User: How does this 70-residue minibinder sit on its target, the probable GTP-binding protein EngB from an unclassified Hydrogenobaculum?

Target: MKFKGSYVKDFPEDKPYILLTGRSNVGKSSLINAIANTKIARVSKDPGLTATLNFYIESDIYIVDTPGYGYAKRSKEERNKWAKIINDFIEYYNENIICVFALIDSVVGPTELDAILIDYLDSKSLNTILVLTKIDKATQKELSNTLNSLKAFGKDIIQTSSKDGIGIKQLKAIIKELSHVKKR

Starting design: DLEEIFERRAKRFGIDIDVEELKNRPPEEVYDYLERDFESSSSSSDDDDDIDYEDIIELLLIFIFSLFDS

Structure prediction before any mutation:
Amino acid sequence: MKFKGSYVKDFPEDKPYILLTGRSNVGKSSLINAIANTKIARVSKDPGLTATLNFYIESDIYIVDTPGYGYAKRSKEERNKWAKIINDFIEYYNENIICVFALIDSVVGPTELDAILIDYLDSKSLNTILVLTKIDKATQKELSNTLNSLKAFGKDIIQTSSKDGIGIKQLKAIIKELSHVKKR
Amino acid sequence: DLEEIFERRAKRFGIDIDVEELKNRPPEEVYDYLERDFESSSSSSDDDDDIDYEDIIELLLIFIFSLFDS
């Protein structure tokens, strides 16, 4: 995986997309770094002020890092910008999006924000895979509770730890598989 | 389906909004409209209250902008 660029408009369209979604601090940047096996993830100085999408290339697919939701320090104006950019991207580029990796914190489990986002993705007919992050930090009870809560979403689930490298090979294999099925 | 999902999610927070009436409002007013309808009682009953009402409104805005575009 390598960095392609940061965009607010005129997004690259020459490859299919896999979107990364999740709350702020769910571990999106750590997951990107784990897949790349090096530190490549772009981090905004002030995530509340800039709604940019960071594009990475893996297996001839764009991995699109979307701004995290639920960032507590956003103003009303910034929240409007975030929502408009996310919806406009998903509406305009729907046919490029072959899958969404919806990141869920395994310690906390799915939140109401996660549930609202997943319902939105379903309303757009987007194929969604749930990616549990930070499983190395979850107790057995927390992980079991999280997995049980996720049953109601009816999505495939992949357990990962960026710290321990768990599930990273499986994610890379899924990305490669998706690149072959959607190339038409 | 999108409107039904929005109404179900919004209703959990006391938001009962006619989406057609929102289409004629400036986008900057939509947040304030949702905020005024938000019932604090639904947020106070939830003990994983790291989730702010502003964050709920943020996620509901995605639905509203989608409904405006359709």

Advisor: Binder helix 4 supplies most of the interface. Its L59, I62 and F63 cover a largely hydrophobic target patch that includes W82, L113, I116 and Y120, while its E54, D55 and E58 form salt bridges with target R79. Arginines on binder helix 1 pair with target E112 and D119, and binder helix 3 meets target K76. All structures and outcomes here are computed predictions, so real binding may differ.

User: What happens with the binder swaps S45G+I62L?

Advisor: Predicted binding is improved. Binder I62, in helix 4, rests against target W82, A83, N87 and Y120, and leucine trades the N87 contact for target I86. Branching farther from the backbone may suit this hydrophobic spot. Binder loop position 45 has no stable contact either way, but its swap could still contribute. Binder R9 loses its salt bridge to target E112. Both swaps carry forward.

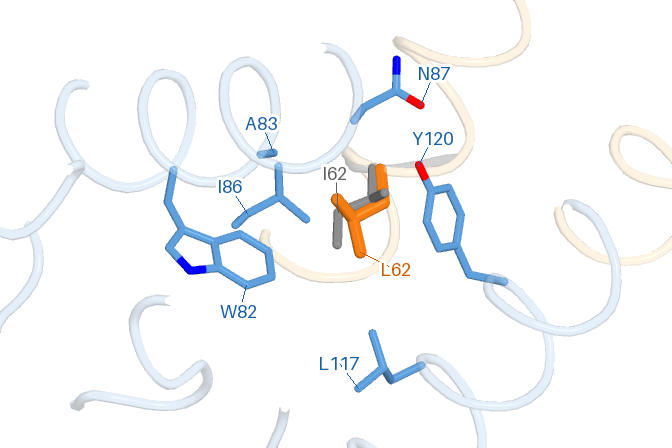
I62L near target W82, I86 and Y120, with the old side chain gray, the new one orange and target residues blue. Only one of the repeated predictions is pictured each time, with dashes for its possible hydrogen bonds; a bond that most other predictions lack is treated as absent in the text.

User: How does E58S+F63V+S66D compare with the best design so far?

Advisor: It sharply reduces predicted binding, and no reliable pose emerges. In binder helix 4, E58 pairs with target R74 and R79, F63 covers target I116 and Y120, and S66 hydrogen-bonds to target E91 and K124. The candidate shortens two side chains and puts an acid near target E91, any of which might hurt.

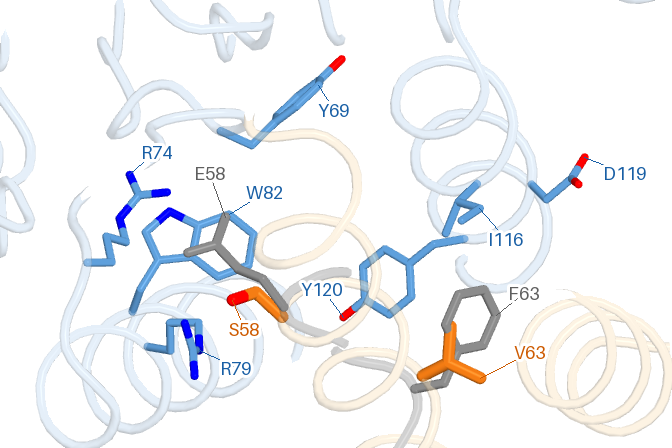
E58S and F63V with target R74, R79, I116 and Y120.

User: And E28K+Y31L+F65R?

Advisor: Predicted binding is greatly reduced, with the binder's placement uncertain. In its helix 3, E28 makes a backbone hydrogen bond with target N80, and Y31 lies against target K76 and R79. Its F65, in helix 4, covers target A83, K84 and N87. Adding positive charges near this basic surface may be unfavorable.

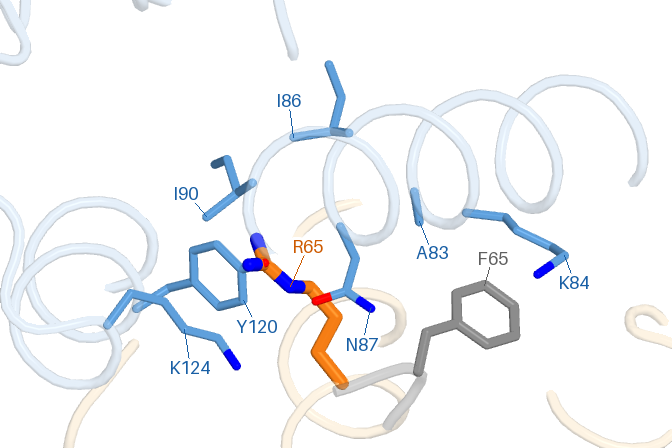
F65R, overlaid on the earlier pose, near target A83, K84 and N87.

User: What about E58Q+F65D?

Advisor: This candidate also shows a large reduction in predicted binding. Glutamine removes the binder charge facing target R74 and R79, and aspartate replaces the ring lying on target A83, K84 and N87. Losing that broad packing surface is a plausible cause, but the swaps come together and the new contacts are unresolved.

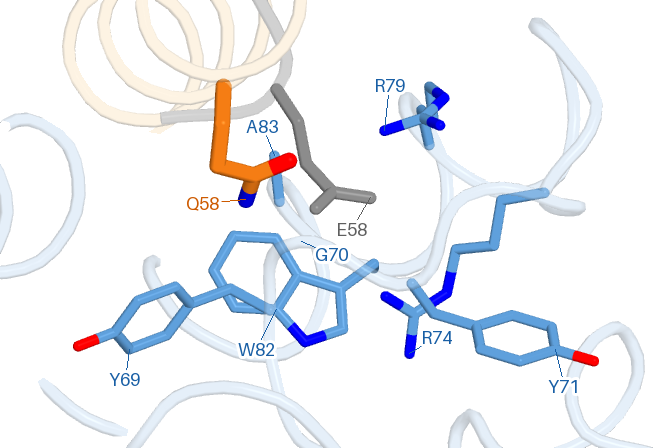
E58Q, superimposed on the earlier pose, beside target R74, R79 and W82.

User: What does R8M+L59F+F63Y do?

Advisor: Predicted binding is strongly reduced. Methionine cannot keep the salt bridge from binder R8, in helix 1, to target D119. Binder L59 nestles among target Y69, L113, I116 and L117, with binder F63 also on I116. Enlarging both might crowd the patch, though there is no dependable pose to confirm it.

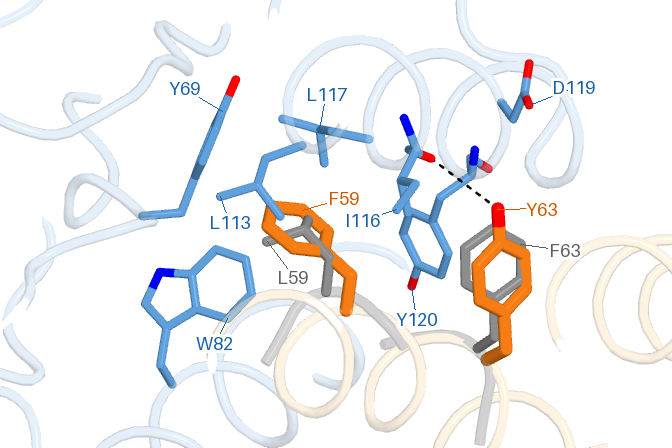
L59F and F63Y among target Y69, L113, I116 and Y120.

User: How does Y31W+L61I fare?

Advisor: Predicted binding is reduced. Binder Y31 leans on target K76 and R79, and binder L61, in helix 4, on target N80 and A83. A larger ring or a beta-branched side chain may fit less well, but the candidate cannot be placed with confidence.

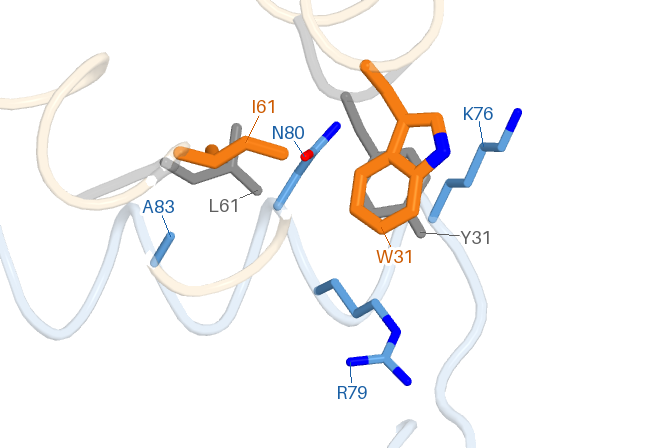
Y31W and L61I with target K76, R79, N80 and A83.

User: And R9K+E58Q+S66H?

Advisor: The reduction in predicted binding is large. Binder R9 lies on target A115 and I116 and pairs with target D119, and lysine keeps its charge with a smaller tip. The other swaps neutralize binder E58 and put a ring where binder S66 bonds to target E91 and K124. With no clear pose, the cause stays open.

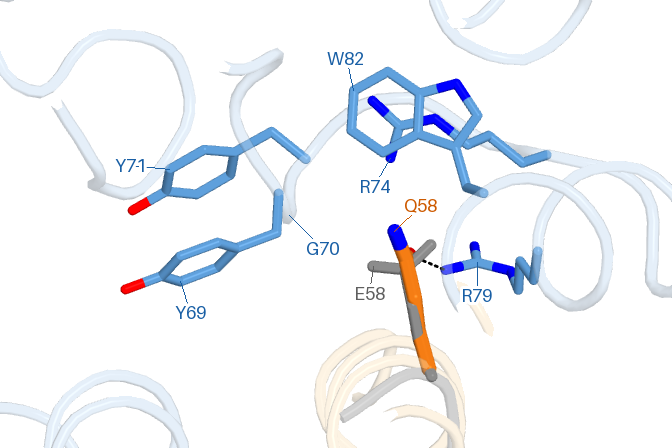
E58Q near target G70, R74 and R79.

User: What comes of L2F+E35R+D69E?

Advisor: Predicted binding is much reduced, and the pose is uncertain. Binder L2, in helix 1, only grazes target S123 and K124. Binder E35, in helix 3, pairs with target K76, so arginine could turn attraction into repulsion. Binder D69, in helix 4, bonds to target N87 but sits near the target acids D88 and E91, and glutamate retains that like charge.

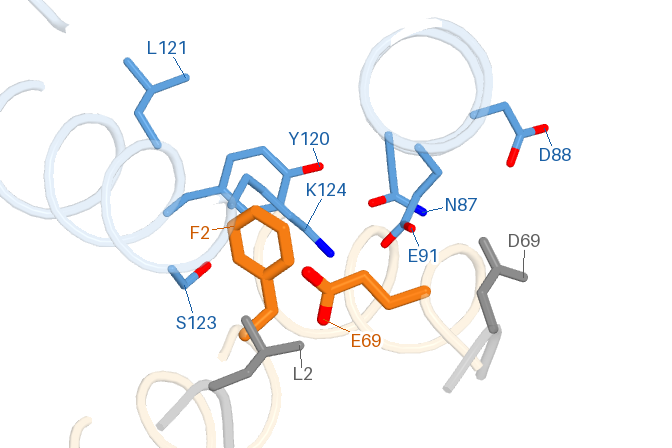
D69E and L2F, overlaid on the earlier pose, with target D88, E91, S123 and K124.

User: What about E28T+E35D+E58G?

Advisor: These swaps reduce predicted binding and leave the new contacts unclear. They shorten the binder residues that meet target N80 and K76, and remove the side chain lying against target R79 and W82. Glycine may also loosen binder helix 4.

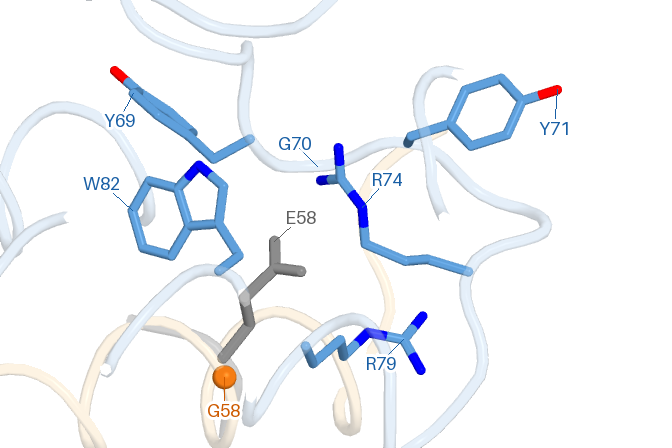
E58G beside target R74, R79 and W82.

User: How about R9N+L59M+L62R?

Advisor: Predicted binding is heavily reduced. Asparagine shortens the binder's reach toward target D119, and methionine reshapes its contact with target L113 and I116. Arginine brings a charge to where binder L62 meets target W82, I86 and Y120. Burying it could be costly, although no trustworthy pose shows this.

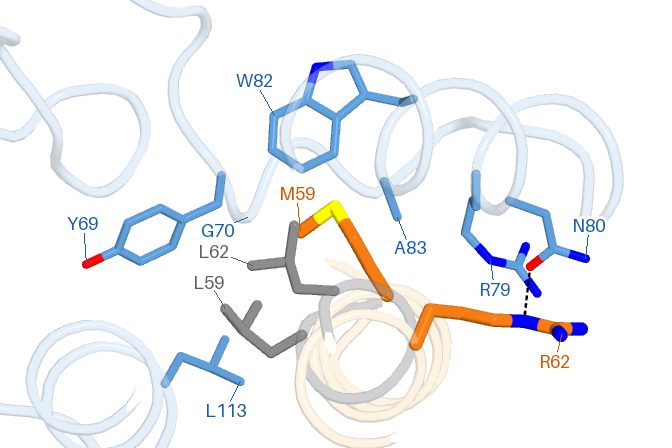
L59M and L62R with target Y69, W82, A83 and L113.

User: And L59I+F63W?

Advisor: The result is reduced predicted binding. Both binder positions normally touch target I116 and both stay hydrophobic, so shape may be the difficulty, though the new arrangement is uncertain. The best design so far still carries only S45G+I62L.

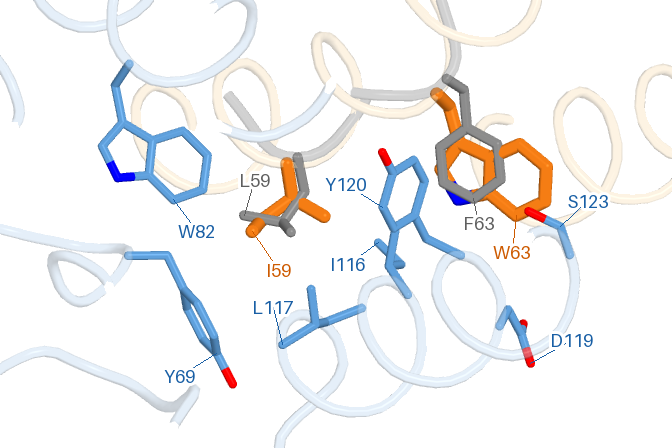
L59I and F63W near target W82, I116, L117 and Y120.

User: What does R9W+D69S do?

Advisor: It greatly improves predicted binding. Binder W9 keeps arginine's packing against target A115 and I116 and replaces the salt bridge to target D119 with a hydrogen bond. Binder D69 bonds to target N87 while sitting close to two acids, whereas S69 hydrogen-bonds to one of them, target E91. A broad ring on nonpolar surface and relief of charge repulsion could both help. Both swaps are kept.

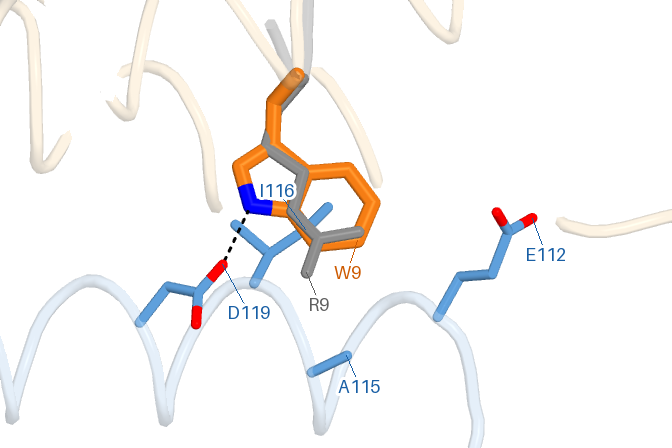
R9W with target E112, A115, I116 and D119.

User: How does I56Y+F63H do on that background?

Advisor: Predicted binding is essentially unchanged. Binder I56, in helix 4, only brushes target L113 and I116, while tyrosine settles against target E112 and L113. Binder H63 keeps phenylalanine's contacts with target D119 and Y120 and adds a hydrogen bond to the backbone of target I116. The added contacts bring no evident gain, and neither swap is retained.

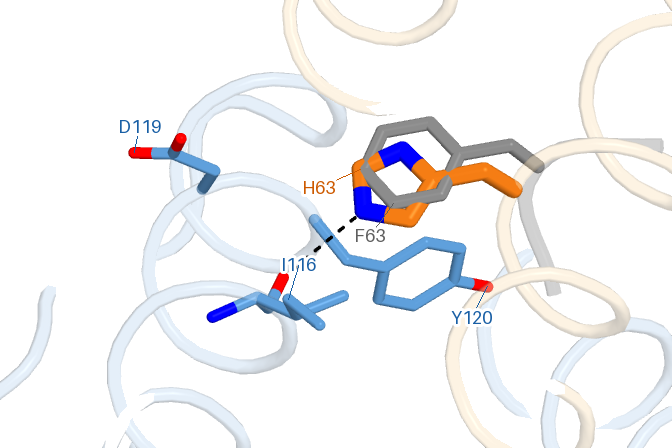
F63H beside target I116, D119 and Y120.

User: What about L2V+D50T+F63L?

Advisor: Predicted binding is improved. Binder F63 lies on target D119 and Y120, whereas leucine lies on target I116 and Y120, perhaps a better hydrophobic match. Binder position 2 still only skims the target and loop position 50 makes no lasting contact, though their effects cannot be separated out.

Elsewhere, binder W9, L59 and L62 gain contacts with target E112, W82 and N87 respectively, while binder L61 leaves target A83 and binder S69 loses its hydrogen bond to target E91. All three swaps join the best design so far.

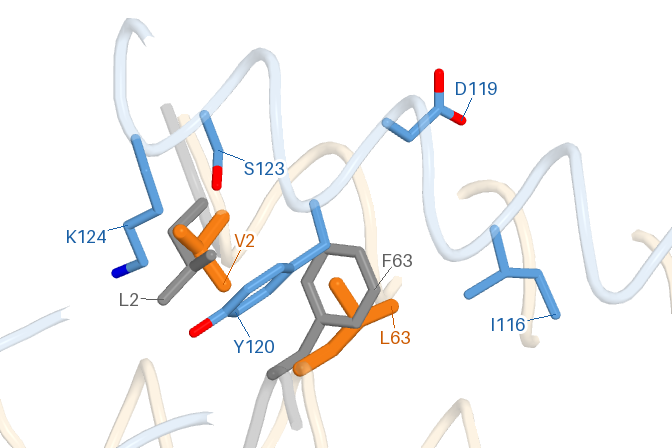
F63L and L2V with target I116, Y120, S123 and K124.

User: And D49V+L59M?

Advisor: This candidate leaves predicted binding about the same and is set aside. Binder M59 touches target Y69, W82, L113, I116 and L117 just as leucine does, suggesting that a flexible hydrophobic chain of similar size fits. Binder loop position 49 has no stable contact before or after.

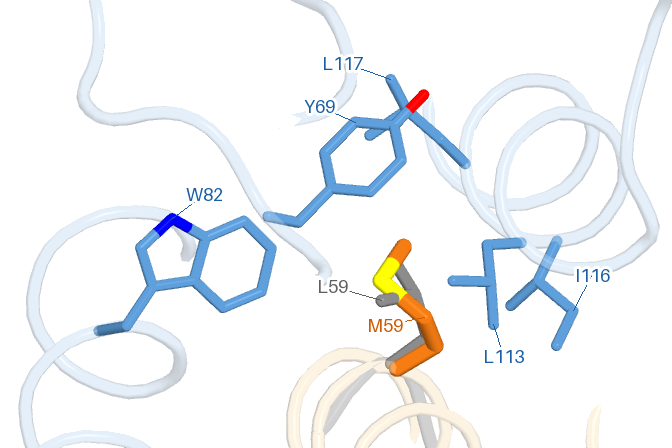
L59M among target Y69, W82, L113, I116 and L117.

User: What happens with I5T+W9R?

Advisor: Predicted binding is sharply reduced. Binder position 5, in helix 1, touches target D119 either way. Binder R9 still lies on target A115 and I116 and forms salt bridges with target E112 and D119, but binder F13 and L63 both lose contact with target I116. Tryptophan may support a hydrophobic cluster worth more than those bridges, although threonine could share the blame. The binder keeps I5 and W9.

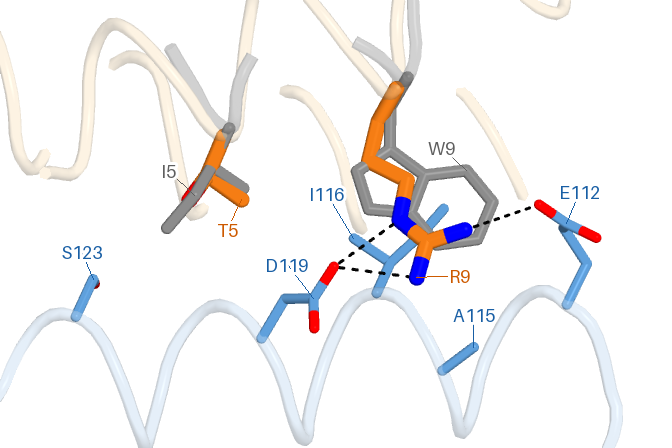
W9R and I5T near target E112, A115, I116 and D119.

User: How does E58Q+L59M fare?

Advisor: Predicted binding is effectively unchanged, so neither swap is adopted. Binder Q58 gives up the salt bridges to target R74 and R79 and the bond to the backbone of target G70, yet still lies against target R79 and W82 and hydrogen-bonds to R79. Binder M59 keeps leucine's contacts. The charge at position 58 thus seems dispensable here. That casts suspicion on the accompanying swaps in the earlier E58Q candidates, though their background differs.

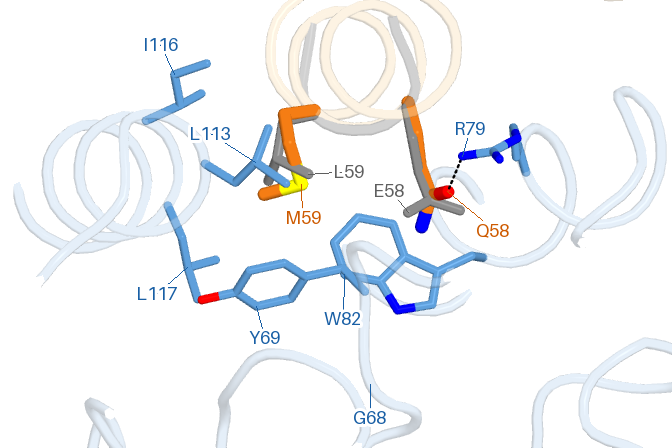
L59M and E58Q with target R79, W82, L113 and I116.

User: Which design is best overall?

Advisor: It carries L2V+R9W+S45G+D50T+I62L+F63L+D69S. Its predicted binding is greatly improved over the start, and its interface is modelled with confidence.

Final design: DVEEIFERWAKRFGIDIDVEELKNRPPEEVYDYLERDFESSSSSGDDDDTIDYEDIIELLLLLIFSLFSS

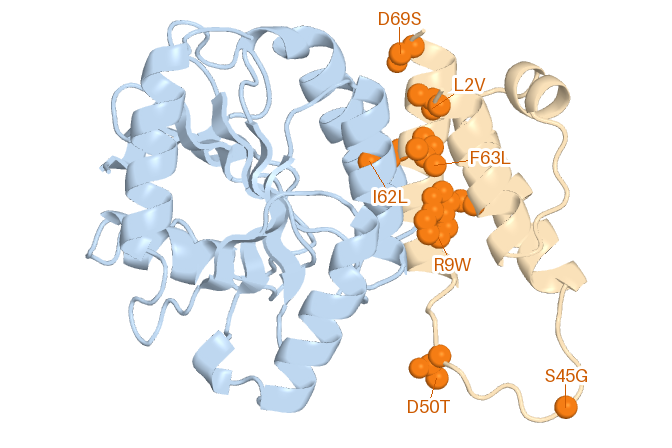
The whole final complex, with the target pale blue, the binder pale orange and side chains that differ from the start as orange spheres.

User: What does this target want from a binder?

Advisor: The predictions favor medium-sized hydrophobic side chains along binder helix 4, with leucines at 59, 62 and 63 covering target W82, I86, L113, I116 and Y120. Methionine appears tolerated at binder position 59. They also favor binder W9 against target A115 and I116, alongside binder I5, and a small neutral residue at binder position 69 near target E91.

Around that core, the best design keeps binder F65 on target A83, K84 and N87, and binder S66 bonded to target K124. Binder R8 and R12 face target D119 and E112, while binder D32, D55 and E58 face the target's basic patch of R74, K76 and R79, although glutamine can serve at 58.

The predictions disfavor candidates that put a charge at binder position 62 or 65, reverse the charge at 35, place a ring at 59 or cut 58 down to serine or glycine. Each of these comes with other swaps, so the individual cautions are inferences. Overall, the predictions appear to favor well-fitted hydrophobic packing over extra salt bridges.